# Reshaping a Small Helical Protein Against a DUF1795 Domain

The target was a DUF1795 domain-containing protein from the bacterium *Schaalia canis*; the stretch shown may be one domain of it.

Target sequence: MNNTESLVKVPLPKGWAAVDASEYQGKTQEIVEAIYVGPEAVEDFVANMVVLSTPSIPQNIEEWLQESIQSLVDEIPGFFVVDQQPWASDYYSGALVCGTYIMERTAVTLLRWLLIGETSTFTLDATCATSELSTMTEVFFDVANSCQER

The binder was a minibinder of 92 residues, and this starting design served as the first parent sequence.

Starting sequence: MREYINLAVPEDEELKEILNAIVDKAYEYFEEEGVEEEEEIELIEGQVKYLLLRPKGYQSKEELLERIVNVFGQFSEELKEELEELVEEYLQ

Predicted structure:
């Protein structure tokens, strides 16, 4: 099997493609669990999902949430936080953040799930052209609801 | 935008009226102040569309209206204050 142990199982939506995550593993504690790309570009932007995991649980959830949001604001020029909401399910707690930015004349929406499991934490970054958000939210929410800690 | 709101909130005439009033005032302000780039308009429209179709909804109309005012207020504190006053009158 692989030399790197996965912490979360992330379903691949029908019609999407998985990118080999081994090329993207960095020096950090984070594990690149999934890189999924949609089947076609919309307004020159290909919808995608990236899942990162860490084998630890934050001691202060609210501070972790705000630091993660702040990193989006700091790293993405023009990033505007549209909404934040609590996230809770049978398996996870955390938050969902919606933000937008402009990339090369395309309006882009990012949904970031910040998910806390029993032994690990995950982020799911789901990104698409803003013009396709209304149809894409079902796909993104379905994946977010289907992730399971290994 | 007006047509989108009418489809997204079909059964609440009072909410529909305040949302359309907000949009009308905001776009009048944008025309006067020169917010005309196609991608900026698409961005604003996408932000509002997300707020109106948010899968888990909102706890209250007040929460929704605050979010929408913040979207339009990202361009002007003066506009934001005018929109906040409009919303306060509605929520009385």
């Amino acid at each position: 099997m692989n030399n790197t142990e996965s912490l979360v199982k992330v379903p691949l939506p029908k019609g999407w493609a998985a990118v080999d995550a081994s090329e993207y593993q960095g020096k950090t504690q984070e594990i690149v669990e999934a890189i999924y790309v949609g089947p076609e570009a919309v307004e020159d932007f290909v919808a995608n999902m990236v899942v990162l995991s860490t084998p630890s649980i934050p001691q202060n959830i609210e501070e972790w949430l705000q630091e993660s949001i702040q990193s989006l604001v700091d790293e993405i020029p023009g990033f505007f936080v549209v909404d934040q909401q609590p996230w809770a399910s049978d398996y996870y707690s955390g938050a969902l953040v919606c933000g937008t930015y402009i990339m090369e004349r395309t309006a882009v929406t990012l949904l970031r799930w910040l998910l806390i499991g029993e032994t690990s934490t995950f982020t799911l970054d789901a990104t698409c052209a803003t013009s396709e958000l209304s149809t894409m939210t079902e796909v993104f929410f379905d994946v977010a609801n289907s992730c399971q800690e290994r | 935008m007006r047509e989108y709101i009418n489809l997204a909130v079909p059964e609440d005439e009072e909410l529909k009226e305040i949302l359309n009033a907000i949009v009308d005032k905001a776009y009048e302000y944008f025309e006067e102040e020169g917010v005309e780039e196609e991608e900026e308009i698409e961005l604003i429209e996408g932000q509002v569309k997300y707020l109106l179709l948010r899968p888990k909804g909102y706890q209250s109309k007040e929460e929704l209206l605050e979010r929408i005012v913040n979207v339009f207020g990202q361009f002007s504190e003066e506009l934001k204050e005018e929109l906040e006053e409009l919303v306060e009158e509605y929520l009385q």

The site on the target was a strand surface with a helix beside it. The strands offered Phe80, Val82, Cys98, Thr100, Ile102, Ala107 and Leu111, a mostly greasy strip. The helix added Leu133, Ser134, Thr137 and Phe141. Charge sat around the edges: Asp83 and Glu43 were acidic, Arg105 basic. The binder laid its helix 2 across this surface, with helix 3 and the loop between them alongside. Every structure and verdict below was computed, from a prediction model's reading of the interface, and none was measured in an assay.

Each trial changed the parent sequence, which was replaced only when a variant was expected to do better.

## Trial 1: Glu40→Ala/Gln74→Leu

On the binder's helix 2, Glu40 only grazed target Ile102. Gln74, in a loop, rested against target Phe80. The mutations gave both positions shorter or greasier side chains.

Together they were expected to hurt badly, so the parent sequence stayed. The variant's predicted pose was too uncertain to read any contacts from it. The old contacts do not explain so large a drop, since one was slight and leucine would seem suited to a neighbor like Phe80.

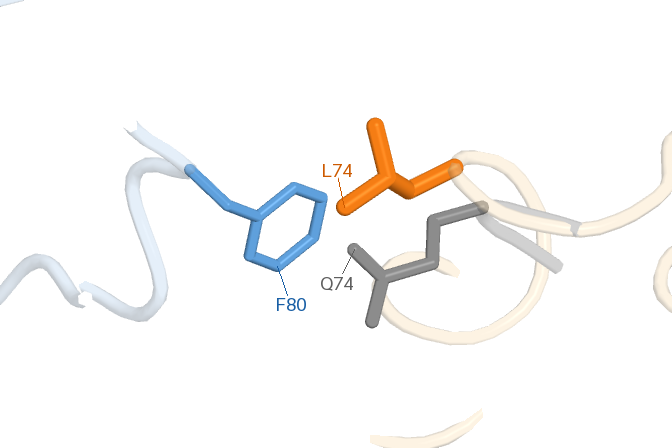
Gln74→Leu laid onto the earlier design's pose near target Phe80, with the old side chain gray, the new one orange and the target blue. Each close-up shows one of several predicted models, with close polar atoms joined by dashes; the discussion ignores those that don't recur across predictions.

## Trial 2: Glu42→Phe/Gln47→Asn/Arg54→Met

Glu42, on helix 2, packed against target Ala107 but sat close to Glu43, a like charge. Gln47 lay mid-helix over Phe80, Val82 and Thr100, with a hydrogen bond to Thr100. Arg54, in the loop after the helix, touched Asp83 and Gln85 and formed a salt bridge with Asp83.

This trio was expected to hurt badly, and the parent sequence was kept. No trustworthy placement emerged for the new side chains. One likely contributor was methionine at position 54, which has no charge to offer Asp83, but the three mutations cannot be separated.

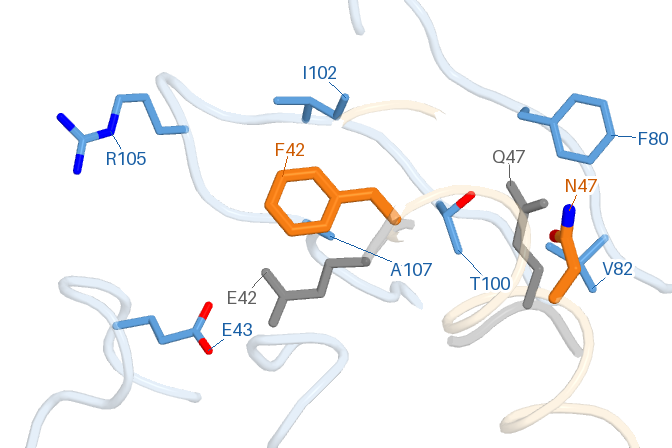
Glu42→Phe and Gln47→Asn, with target residues Glu43, Phe80, Val82, Thr100, Ile102, Arg105 and Ala107.

## Trial 3: Leu43→Met/Leu51→Tyr/Arg67→His/Val71→Trp

Leu43 packed on target Thr100, Ile102 and Ala107, and Leu51, two turns along helix 2, on Val82 and Asp83. From helix 3, Arg67 made a salt bridge with Asp83, while Val71 just brushed Phe80.

A large loss was the prediction: the set was expected to hurt, and the parent sequence remained. The model could not settle on a reliable interface. Two bulky aromatic rings replacing smaller aliphatic chains may have been hard to fit, though no single mutation can be blamed.

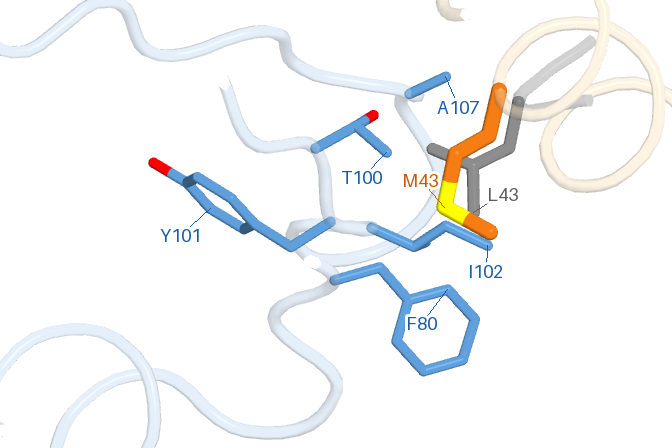
Leu43→Met, with target residues Phe80, Thr100, Tyr101, Ile102 and Ala107.

## Trial 4: Glu39→Ser/Glu42→Asp/Tyr50→Asn/Lys56→Pro

Glu39, near the start of helix 2, lay on target Ile102 and Arg105. Glu42 touched Ala107 beside the like-charged Glu43. Tyr50 packed its ring on Cys98, Leu111 and Leu133, and Lys56, in the loop, lay against Trp87.

The variant was expected to hurt badly, leaving the parent sequence in place. Its contacts could not be read with confidence. Asparagine is smaller and more polar than tyrosine, so it was probably a poor cover for the greasy patch under position 50.

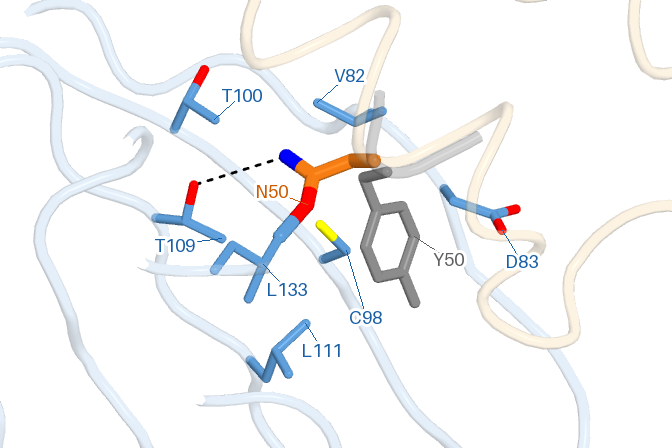
Tyr50→Asn, with target residues Val82, Asp83, Cys98, Thr100, Thr109, Leu111 and Leu133.

## Trial 5: Leu52→Ile/Arg54→Tyr/Gln74→Gly

Leu52, on helix 2, had no steady contact with the target. Arg54 held its salt bridge with Asp83 and also lay on Gln85, and Gln74 packed on Phe80.

Far from helping, these mutations were expected to hurt a great deal, and the parent sequence stood. Again the predicted pose was unreliable. Tyrosine lacks the positive charge that arginine brought to Asp83, which may be part of the reason.

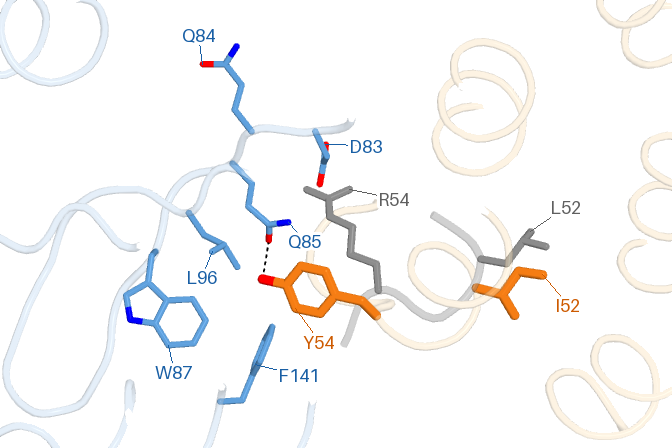
Arg54→Tyr and Leu52→Ile, with target residues Asp83, Gln84, Gln85, Trp87, Leu96 and Phe141.

## Trial 6: Tyr50→Phe/Leu51→Met/Leu53→Ala/Lys56→Arg

Each replacement was fairly conservative. Tyr50 covered target Cys98, Leu111 and Leu133; Leu51 packed on Val82 and Asp83; Leu53, at the edge of helix 2, barely reached Ser134; Lys56 lay on Trp87.

Even so, the set was expected to hurt badly, and the parent sequence was retained. No dependable new contacts could be assigned. Those of the parent do not explain the result: phenylalanine keeps the ring of tyrosine, and the lost hydroxyl is only a suspect.

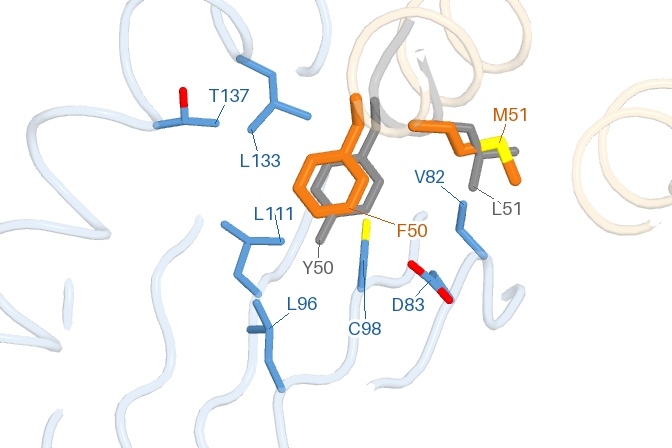
Tyr50→Phe and Leu51→Met, with target residues Val82, Asp83, Leu96, Cys98, Leu111, Leu133 and Thr137.

## Trial 7: Leu43→Met/Leu53→Lys

Leu43 packed on target Thr100, Ile102 and Ala107. Leu53 made only a glancing contact with Ser134.

This pair was expected to help, and it became the new parent sequence. Met43 kept all three of its predecessor's contacts, Lys53 made no steady one, and the unchanged Tyr50 added packing on Thr137. A charged lysine may suit the exposed edge of the interface better than leucine did, but the gain belongs to the pair.

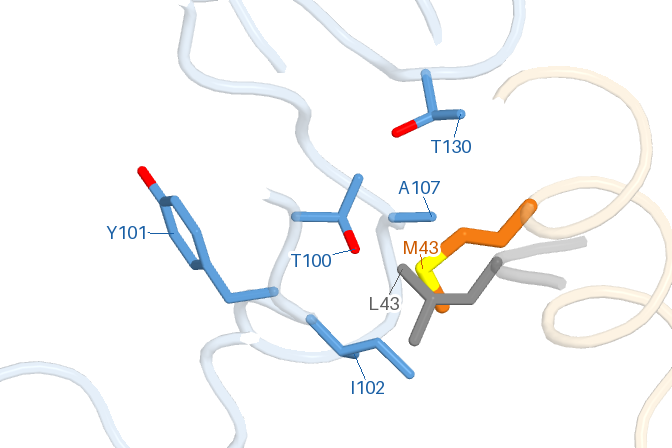
Leu43→Met, with target residues Thr100, Tyr101, Ile102, Ala107 and Thr130.

## Trial 8: Glu39→Phe/Glu42→Asp/Gly57→Ala

In the new parent sequence Glu39 just grazed target Arg105, and Glu42 still sat near the like-charged Glu43. Gly57, in the loop, touched nothing on the target.

The variant was expected to help and was carried forward as the parent sequence. Phe39 now packed on Ile102, Arg105, Thr106 and Ala107, while Asp42 and Ala57 had no steady contact. Elsewhere Lys53 gained a hydrogen bond to the backbone of Ser134, and Lys56 lost its packing on Trp87. The large aromatic ring at 39 probably covered this partly greasy patch better than glutamate, though the mutations were not tested apart.

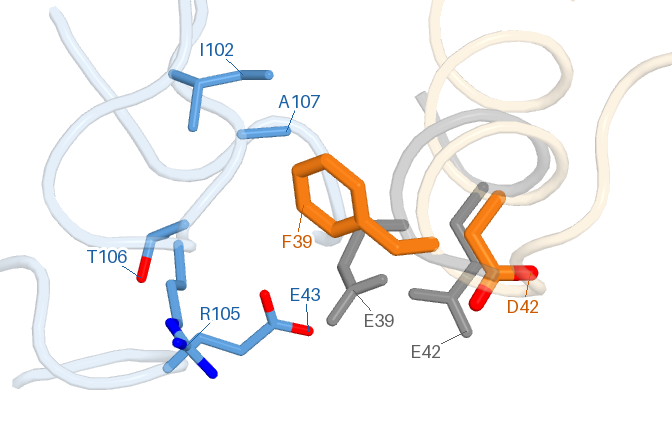
Glu39→Phe and Glu42→Asp, with target residues Glu43, Ile102, Arg105, Thr106 and Ala107.

## Trial 9: Phe39→Pro/Gln74→Leu

Phe39 held its four contacts, with Ile102, Arg105, Thr106 and Ala107 of the target. Gln74 packed on Phe80.

The pair was expected to hurt, plainly though not drastically, so the parent sequence stayed. Pro39 only skimmed Ala107, whereas Leu74 covered both Phe80 and Thr100. Gln47 swapped its hydrogen bond from Thr100 to Thr109, and Arg54 left Asp83, salt bridge included, for Phe141. Proline, smaller and without an aromatic ring, probably could not replace the packing of Phe39.

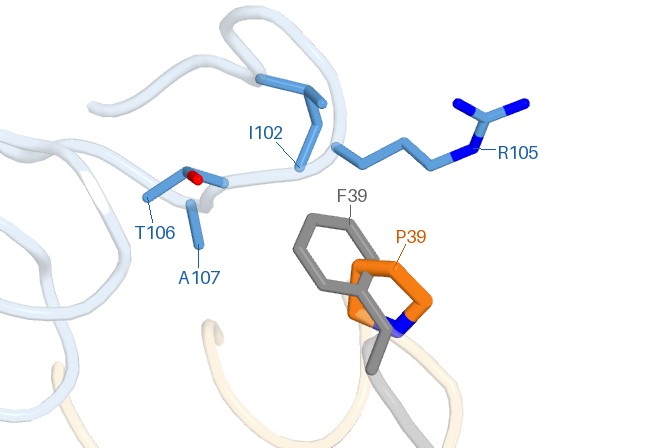
Phe39→Pro, with target residues Ile102, Arg105, Thr106 and Ala107.

## Trial 10: Pro55→Leu/Lys56→Phe

Both positions lay in the loop after helix 2. Pro55 packed on target Phe141, and Lys56 lightly touched Gln85 and Trp87.

Little change was expected, for better or worse, and the parent sequence was kept. Neither new side chain found a steady contact. Arg54 gave up Asp83 for Phe141, while Glu37 gained a salt bridge with Arg105 and Lys53 packed on Ser134. These gains may have roughly offset the losses.

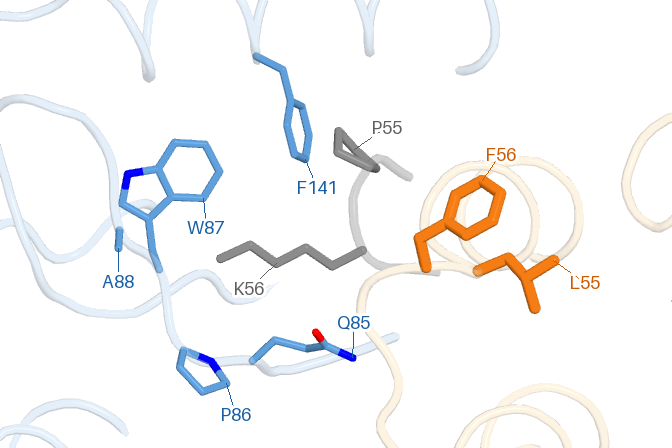
Lys56→Phe and Pro55→Leu, with target residues Gln85, Pro86, Trp87, Ala88 and Phe141.

## Trial 11: Leu51→Ala/Arg54→Gln/Asn70→Thr

Leu51 packed on target Val82 and Asp83, and Arg54 paired with Asp83 through packing and a salt bridge. Asn70, on helix 3, barely met Phe80.

The outlook was poor: this variant was expected to hurt badly, and the parent sequence held. The predicted interface was too doubtful to interpret. Alanine is smaller than leucine and glutamine carries no charge, so the grip around Asp83 was probably weakened, with the share of each mutation unknown.

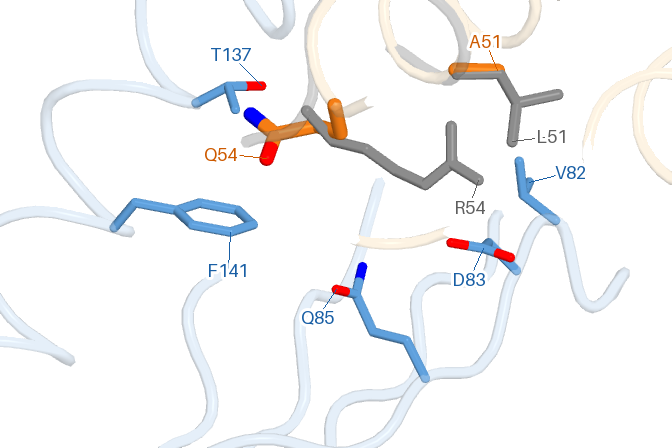
Arg54→Gln and Leu51→Ala laid onto the earlier design's pose, with target residues Val82, Asp83, Gln85, Thr137 and Phe141.

## Trial 12: Phe39→Leu/Lys53→Tyr/Glu63→Arg

Phe39 packed on target Ile102, Arg105, Thr106 and Ala107. Lys53 hydrogen-bonded to the backbone of Ser134. Glu63, on helix 3, sat close to the like-charged Asp83.

The trio was expected neither to help nor to hurt appreciably, and the parent sequence remained. Leu39 kept all but Thr106, Tyr53 packed on Thr137 and Glu138, and Arg63 hydrogen-bonded to the backbone of Gln84. Lys49 also reached Ser134, but Arg54 lost its packing and salt bridge with Asp83. The new contacts may have balanced that lost charge pair.

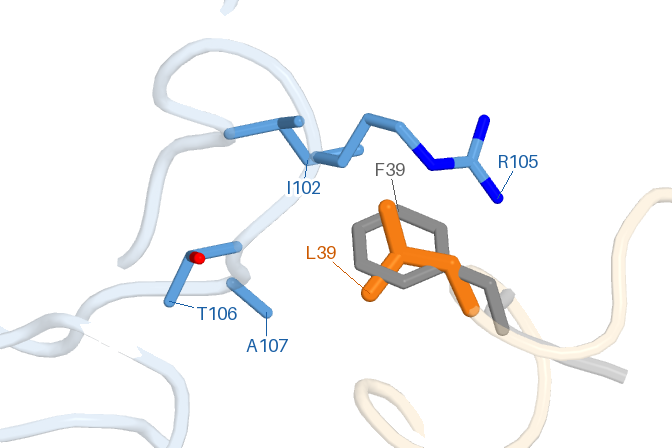
Phe39→Leu, with target residues Ile102, Arg105, Thr106 and Ala107.

## Trial 13: Arg54→Met/Lys56→Asn/Glu63→Gln/Arg67→Gln

Arg54 and Arg67 both packed on target Asp83 and formed salt bridges with it. Lys56 brushed Gln85 and Trp87, and Glu63 lay near Asp83 with the same charge.

The change was expected to hurt badly, so the parent sequence was unchanged. Met54 turned to Phe141, Gln67 only grazed Val82 and Asp83, Asn56 barely met Gln85, and Gln63 touched nothing steadily. Tyr50 also lost Thr137 and Phe141. The likeliest cause was that Asp83 had lost both positively charged partners at once.

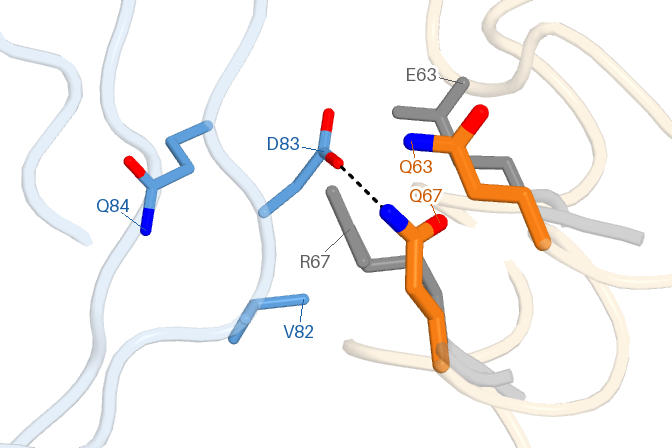
Arg67→Gln and Glu63→Gln, with target residues Val82, Asp83 and Gln84.

## Trial 14: Tyr50→Arg/Lys53→Pro

Tyr50 now packed on five target residues: Cys98, Leu111, Leu133, Thr137 and Phe141. Lys53 held its hydrogen bond to the backbone of Ser134.

A severe loss was predicted; the pair was expected to hurt, and the parent sequence stayed. No firm pose was available to show where the new residues went. A charged arginine was probably a poor match for the largely greasy pocket around Tyr50, though proline may have contributed.

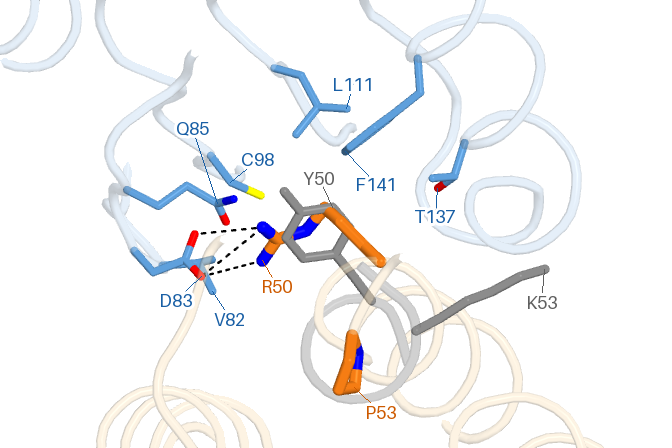
Tyr50→Arg and Lys53→Pro, with target residues Val82, Asp83, Gln85, Cys98, Leu111, Thr137 and Phe141.

## Trial 15: Phe39→Leu/Gln47→Ile/Glu63→Gln

Phe39 covered target Ile102, Arg105, Thr106 and Ala107. Gln47 packed on Val82 and Thr100 and hydrogen-bonded to Thr100, while Glu63 faced the like charge of Asp83.

These mutations were expected to hurt badly, and the parent sequence was kept. Leu39 lost Ile102, Ile47 kept only Val82, and Gln63 had no steady contact. Glu36 gained a salt bridge with Arg105, and Asp42 packed on Ser131 but moved near Glu43. Tyr50 lost Phe141, and both Leu51 and Arg67 lost packing on Asp83. Losing all contact between position 47 and Thr100 may have mattered, among these several changes.

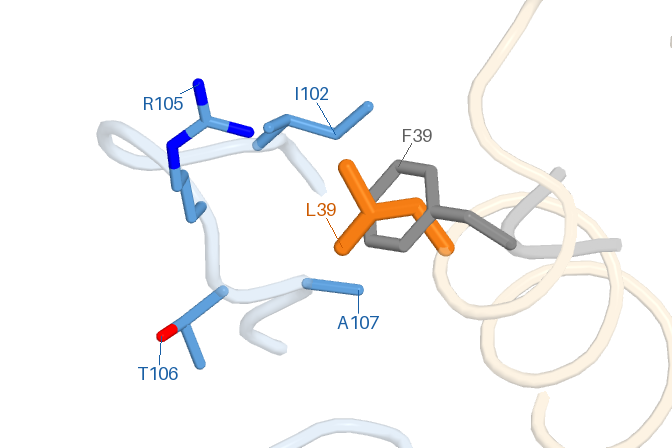
Phe39→Leu, with target residues Ile102, Arg105, Thr106 and Ala107.

## Trial 16: Tyr4→Phe/Gln47→Ala/Arg67→His/Gln74→Glu

Tyr4, in a loop, grazed target Ser134. Gln47 packed on Val82 and Thr100, with its hydrogen bond to Thr100; Arg67 had its salt bridge with Asp83; Gln74 lay on Phe80.

The four were expected to hurt badly, and the parent sequence stood. Phe4 and Glu74 kept their predecessors' contacts, but Ala47 lost Thr100 and His67 only skimmed Val82 and Asp83. Met43 let go of Ala107, despite a new Glu37 salt bridge with Arg105 and new Val71 packing on Phe80. Histidine usually carries less positive charge than arginine, a plausible reason for the lost pairing with Asp83.

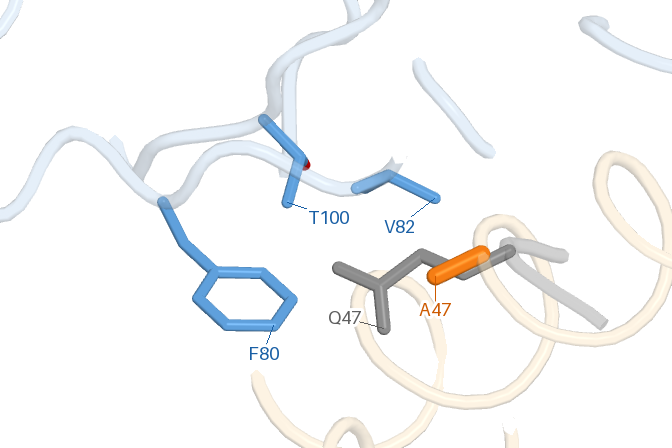
Gln47→Ala, with target residues Phe80, Val82 and Thr100.

## Trial 17: Tyr50→Phe/Arg67→Ile

Tyr50 packed on target Cys98, Leu111, Leu133, Thr137 and Phe141. Arg67, on helix 3, packed on Asp83 and formed a salt bridge with it.

Once more the variant was expected to hurt badly, and the parent sequence was retained. Its modelled contacts were not dependable. Isoleucine has no charge with which to answer Asp83, a probable factor, but the part played by Phe50 cannot be separated.

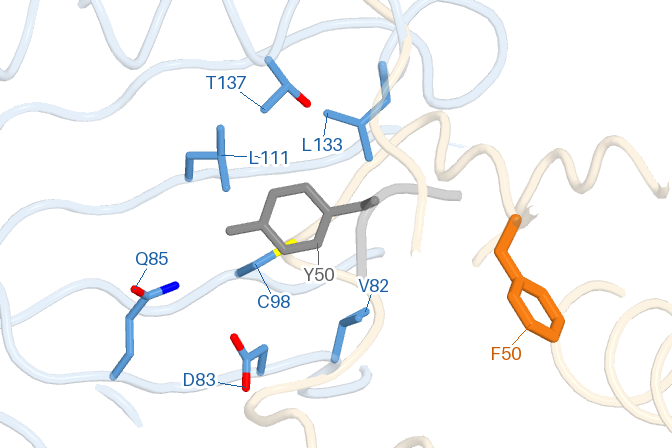
Tyr50→Phe laid onto the earlier design's pose, with target residues Val82, Asp83, Gln85, Cys98, Leu111, Leu133 and Thr137.

## Trial 18: Glu38→Lys/Gln47→Thr/Gln59→Lys/Gln74→Leu

Glu38, at the start of helix 2, and Gln59, in the loop, had no steady target contact. Gln47 packed on target Val82 and Thr100 and hydrogen-bonded to Thr100, and Gln74 packed on Phe80.

The set was expected to help, and it became the parent sequence. Lys38 formed a salt bridge with Glu43. Thr47 kept its packing on both residues without the hydrogen bond, Leu74 stayed on Phe80, and Lys59 touched nothing steadily. Glu37 gained a salt bridge with Arg105, and Asp42 packed on Ser131 though it sat near Glu43; Arg54 lost some packing on Asp83. Placing a positive charge by Glu43 was a likely benefit, but the four mutations share the credit.

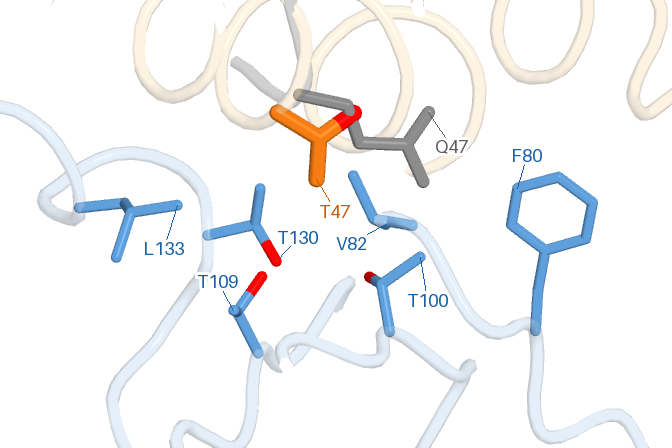
Gln47→Thr, with target residues Phe80, Val82, Thr100, Thr109, Thr130 and Leu133.

## The best design

The variant from this last trial was the best overall, and its predicted interface was expected to be far better than that of the starting design.

Final sequence: MREYINLAVPEDEELKEILNAIVDKAYEYFEEEGVEEKFEIDMIEGTVKYLLKRPKAYKSKEELLERIVNVFGLFSEELKEELEELVEEYLQ

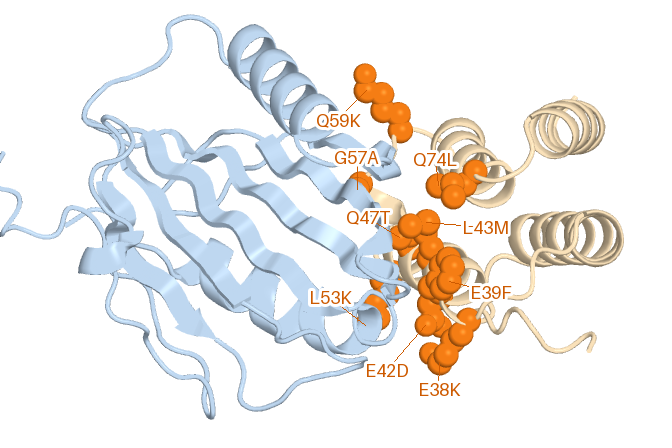
The whole final complex, with the target pale blue, the binder pale orange and the side chains that differ from the start shown as orange spheres.

## What this target wants from a binder

The predictions favor a helix that covers the strand surface with packing side chains and sets charges at its rim. Tyr50 looked central: asparagine, phenylalanine and arginine there all appeared in variants expected to hurt badly. Leu51 followed the same pattern with tyrosine, methionine and alanine. Both are best kept, although none of these replacements was tested alone.

Near target Asp83, the predictions favor arginine at positions 54 and 67. Every replacement tried at either one came in a variant expected to hurt badly. Even so, two variants in which Arg54 let go of Asp83 were expected to fare about the same, so that one contact was not decisive by itself.

By target Ile102 and Ala107, a large greasy residue at position 39 is favored. Phenylalanine came with a gain, leucine gave mixed results, and proline and serine appeared only in losing sets. Position 43 accepted methionine. Position 47 should keep touching both Val82 and Thr100, as threonine did and isoleucine and alanine did not. Leucine at 74 suits Phe80 but appeared in both winning and losing sets, so its value remains open.

At the rim, lysine at 38 can answer target Glu43, and glutamate at 37 can answer Arg105. What to avoid is uncharged side chains facing Asp83, small or charged ones in place of Tyr50, and proline within helix 2.